# Reading a minibinder's interface with a Burkholderia lipoprotein

The starting design is a helical minibinder that lays helices 2 and 4 against the strands and loops of a Burkholderia lipoprotein.

Starting design: NKNKNVELGFTLEELLAMLQELIKNPSGFRRARRIIDSLKKGLREDIKFLKFIFKKFPGAKQNAILRQLLKDVKEDLKIVKAFEKEFDALVAAN

Target: MANNKLSITNKSASVLSASLNTWGSSDGNASFFQIETGVTETWTRHDSRGYVLYLKQGGSEEPFYVVTGSNITFVSMSNVVDNGQLIKPVSAPVPSRADVSVAK

Helix 2 meets the target's W23, Y54 and P63, while helix 4 meets W23, R49 and Y65. The stretch between them reaches the target's V90, and the binder's N-terminal loop lies near E41 and R45.

All structures and outcomes here come from computational prediction, and real binding may differ. Each variant is made from, and compared with, the best design so far.

## Helices 2 and 3 and the N-terminal loop

Does I to M at binder position 53 leave affinity intact? No, predicted affinity drops. Methionine touches the target's Y54 and P63, as isoleucine does, so the stiffer, branched isoleucine may simply fit them better. Elsewhere, the binder's K4 loses its salt bridge to the target's E41.

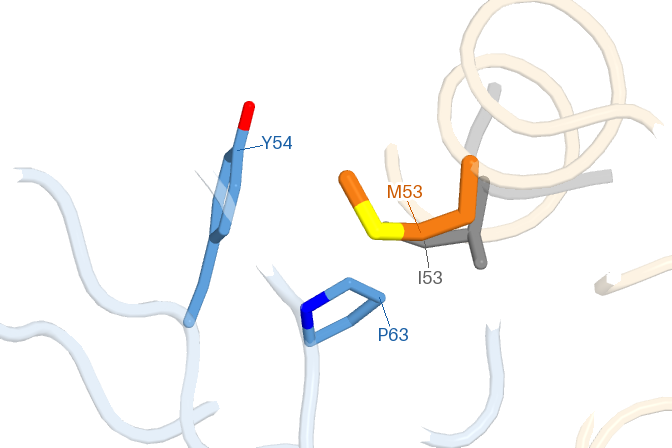
I to M at position 53 beside target Y54 and P63, with the old side chain gray, the new one orange and target residues blue. In every panel, a dashed line is a polar contact in that particular model; the text follows the consensus of the predictions, so the two can differ.

Does E to H at position 7 damage binding? It doesn't; modelled binding is about the same. Glutamate's salt bridge with the target's R45 gives way to a histidine contact with D27, suggesting that the bridge is dispensable. The starting design remains the best so far.

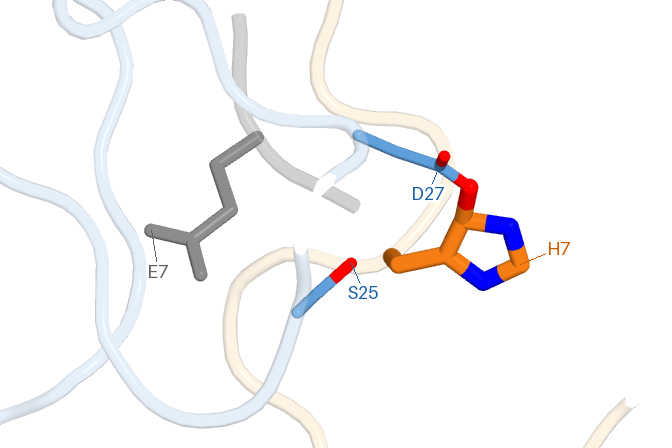
E to H at position 7 near target S25 and D27, with the old binder laid onto the new pose.

Should we keep or toss I to K at position 53? Toss; predicted binding is far worse, and the binder cannot be placed reliably. The rings of the target's Y54 and P63 probably make a poor home for a charge where isoleucine offers hydrocarbon.

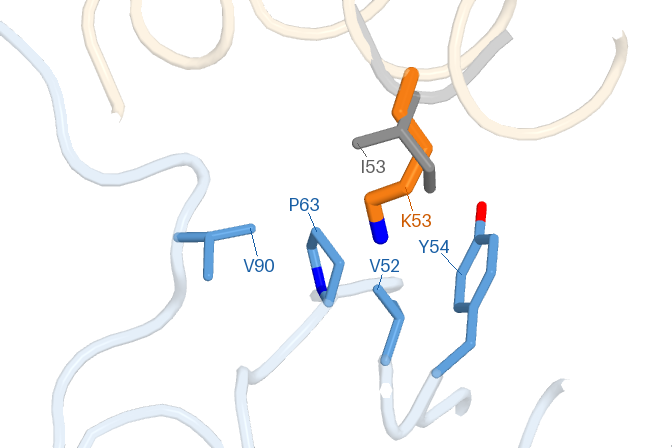
I to K at position 53, laid onto the earlier design's pose, with target V52, Y54, P63 and V90.

Could A to L at position 60 boost affinity? No, it is expected to reduce it sharply, and the binding arrangement becomes uncertain. Alanine in helix 3 rests against the target's V90, where there may be room for little more than a methyl group.

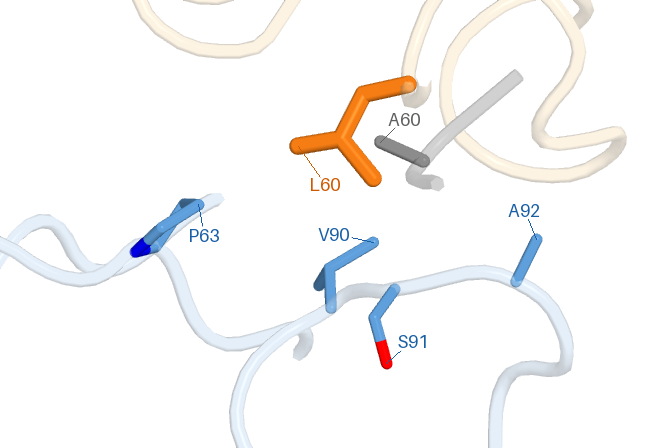
A to L at position 60 with target P63, V90, S91 and A92.

Does affinity survive F to G at position 10? It does, and predicted affinity actually increases. Phenylalanine only grazes the target's H46, and glycine brushes S25 and H46, so the contacts don't explain the gain. Perhaps a more flexible loop settles more easily. This variant becomes the best design so far, and G10 is carried forward.

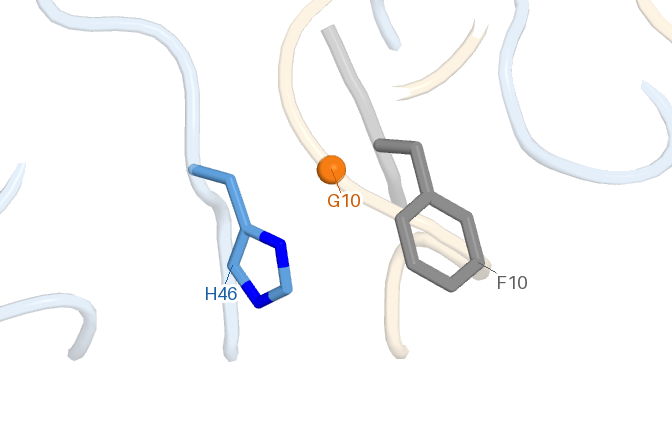
F to G at position 10 beside target H46.

## Around the target's P63, V90 and S91

Is F to V at position 57 harmful to binding? It is; computed binding suffers badly. From the loop after helix 2, phenylalanine spans the target's Y54, E61, E62, P63 and S91. Valine reaches only P63 and S91, so a broad ring seems to suit this surface.

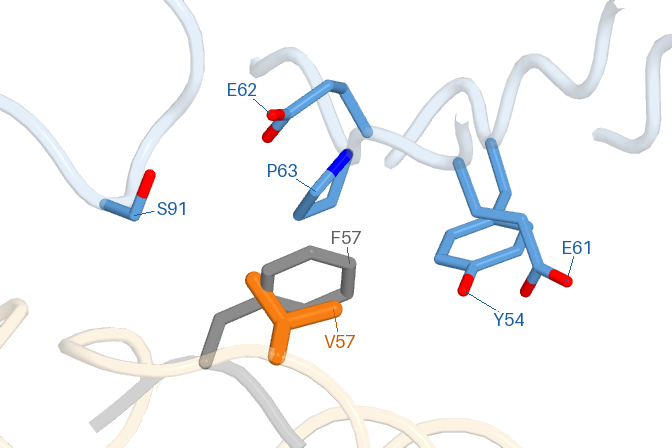
F to V at position 57 with target Y54, E61, E62, P63 and S91.

Is F to G at the same position one to keep? No, predicted binding worsens, though less than with valine. The ring's contacts shrink to a faint touch on the target's S91, while the binder's K56 gains contact with P63 and a hydrogen bond to Y54. That may partly compensate, so side-chain size alone does not set the penalty.

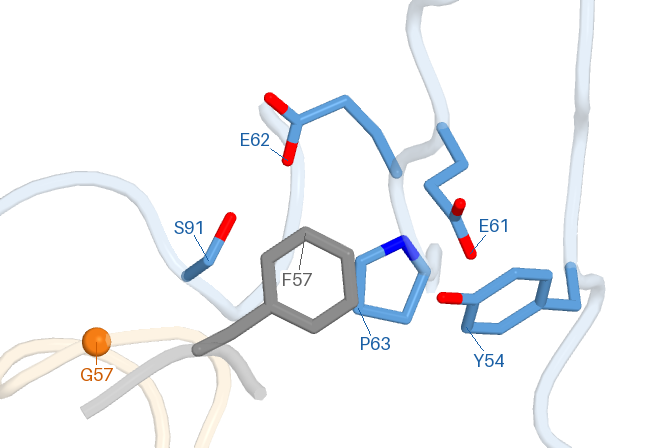
F to G at position 57 with target Y54, E61, E62, P63 and S91.

Could L to Y at position 66 strengthen binding? No, modelled binding is much weaker. Leucine in helix 4 sits against the target's V90, and tyrosine reaches V52 as well. More contact need not mean a better fit, and the bulky ring probably crowds the site.

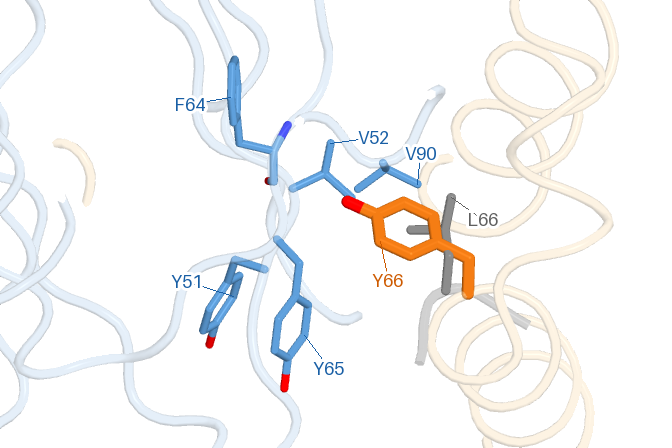
L to Y at position 66 with target Y51, V52, F64, Y65 and V90.

Does N to G at position 63 preserve affinity? No, expected affinity falls. Asparagine, in the loop before helix 4, leans on the target's V90, whereas glycine merely skims V94. Removing the side chain may cost both that contact and some of the loop's shape.

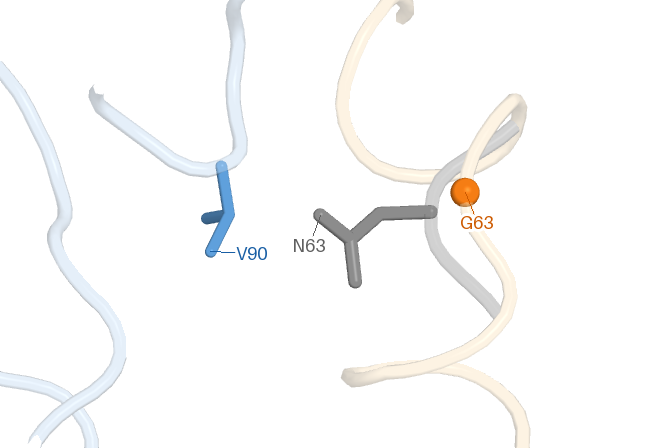
N to G at position 63 beside target V90.

## Helices 3 and 4

Does D to L at position 76 hurt binding? It does, according to the prediction. Aspartate in helix 4 forms a salt bridge with the target's R49, which leucine hardly reaches. That pairing appears to outweigh any repulsion from the target's nearby D47.

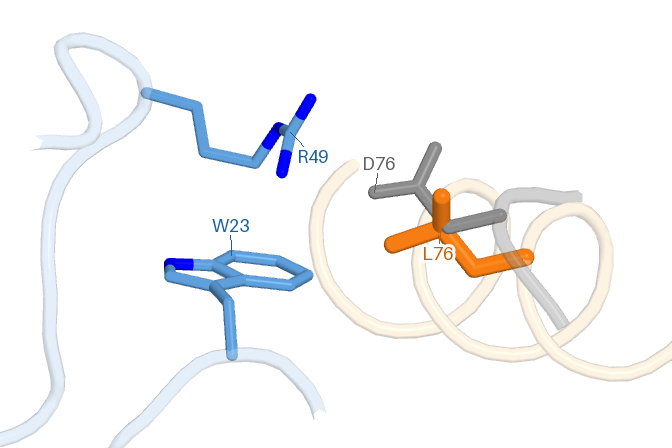
D to L at position 76 with target W23 and R49.

Would you keep or toss A to M at position 60? Toss; computed binding worsens greatly. Methionine retains alanine's contact with the target's V90 and adds S91, but the binder's F57 loses touch with E61, and its L69 with R49. As with leucine here, extra bulk seems to disturb a close fit.

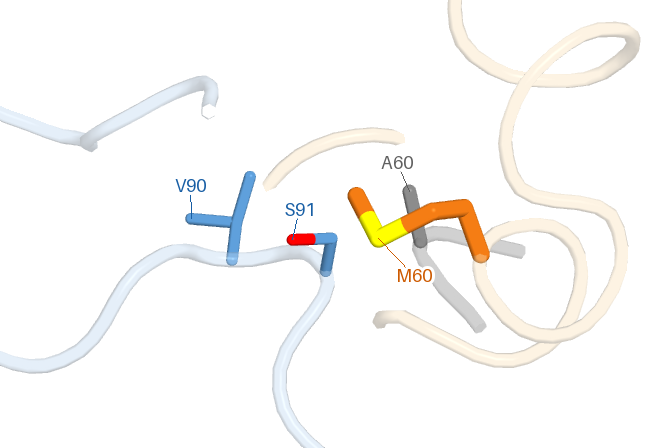
A to M at position 60 with target V90 and S91.

Might L to V at position 66 raise affinity? Yes, it is predicted to. Both residues touch the target's V90, so the contacts alone give no reason. Taken with the tyrosine result, this suggests a tight spot that prefers a compact hydrophobic group. V66 joins G10 in the best design so far.

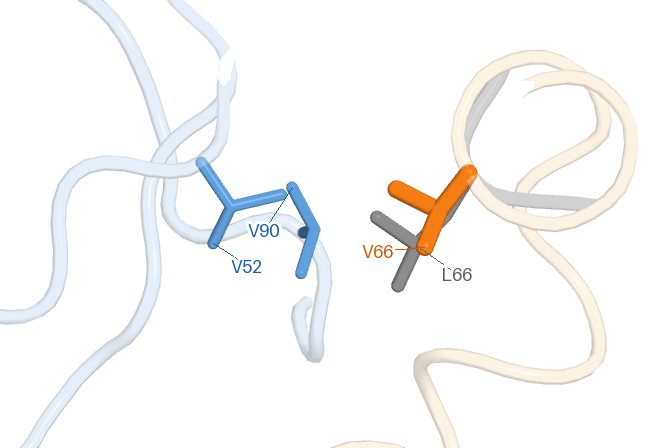
L to V at position 66 with target V52 and V90.

## Along helices 2 and 4 and the loop at position 63

Does K to Y at position 56 leave affinity intact? Yes, modelled affinity is about level. Lysine in helix 2 forms a salt bridge with the target's E61, while tyrosine finds no lasting partner. Either the bridge contributes little, or a new hydrogen bond from the binder's N63 to the backbone of target V90 offsets it. K56 stays.

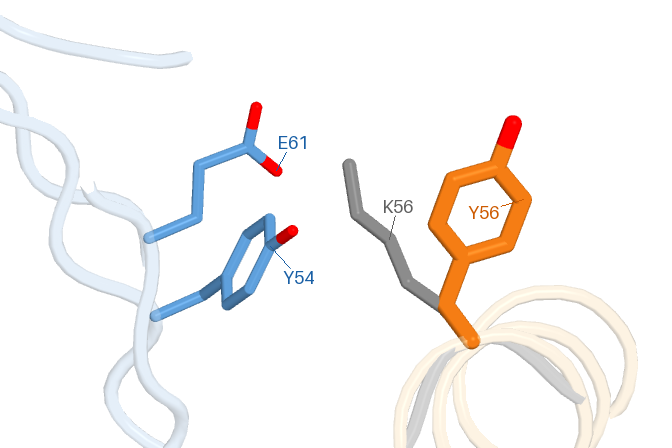
K to Y at position 56 with target Y54 and E61.

Does L to R at position 69 damage binding? It does; predicted binding suffers. Leucine in helix 4 nestles against the target's W23, R49 and Y65. Arginine gains a salt bridge with D47, but loses Y65 and brings positive charge close to R49, and the binder shifts. A neutral hydrophobic side chain seems the better match.

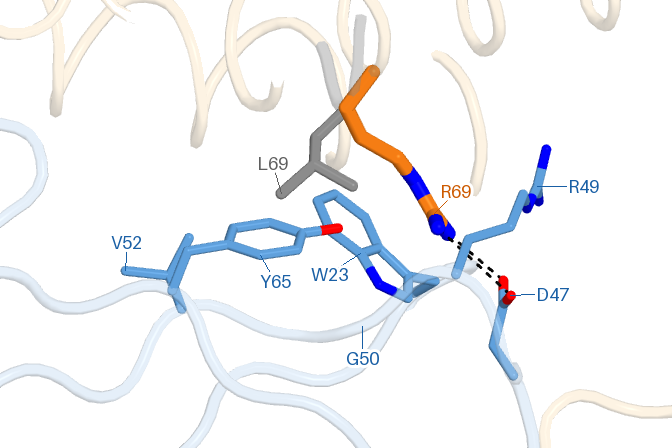
L to R at position 69 with target W23, D47, R49, G50, V52 and Y65.

Is F to D at position 52 worth keeping? Either choice would do, as expected binding is about unchanged. Phenylalanine in helix 2 touches the target's Y54, while aspartate makes no persistent contact. New contacts from binder D46 to target T22, and binder L50 to target V52, may cover the loss. The best design so far retains F52.

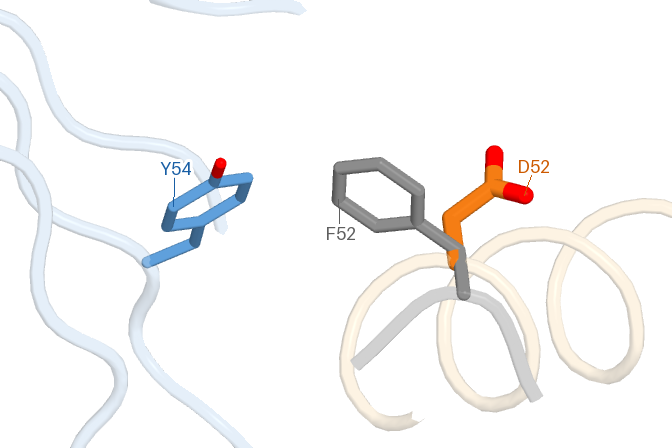
F to D at position 52 beside target Y54.

Could N to R at position 63 boost binding? No, predicted binding is far worse, with no dependable placement of the binder. A long, charged side chain may not fit where asparagine meets the target's V90. Since glycine also does worse, a modest size appears preferable.

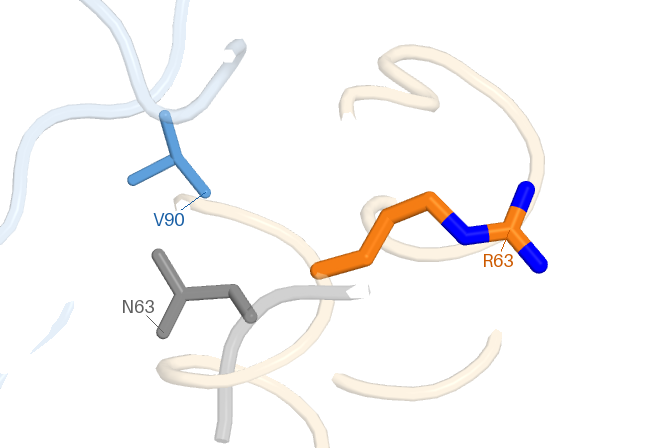
N to R at position 63 beside target V90.

## The whole interface

The best design overall carries F to G at position 10 and L to V at position 66. Its predicted binding is far better than the starting design's, and its interface is modelled with confidence.

Final design: NKNKNVELGGTLEELLAMLQELIKNPSGFRRARRIIDSLKKGLREDIKFLKFIFKKFPGAKQNAIVRQLLKDVKEDLKIVKAFEKEFDALVAAN

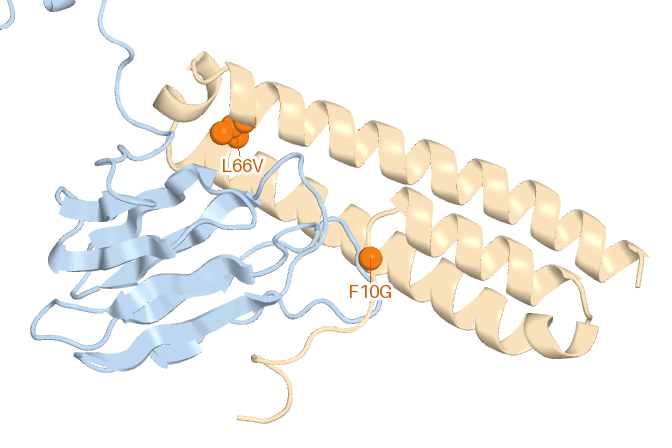
The whole final complex, with the target pale blue, the binder pale orange and side chains that differ from the start as orange spheres.

What does this target want from a binder? The predictions favor hydrophobic cover for its Y54 and P63, with branched isoleucine at binder position 53 and a broad aromatic ring at 57. Around the target's V90 they favor compact residues: alanine at 60, asparagine at 63 and valine at 66. Near its W23 and R49, they favor leucine at 69 and an acidic partner for R49 at 76.

Away from this core, glycine is preferred to phenylalanine at binder position 10, while positions 7, 52 and 56 each tolerate the substitution tried. The predictions argue against adding bulk beside the target's V90, removing the ring at 57, giving up the salt bridge at 76, or placing positive charge at 53, 63 or 69.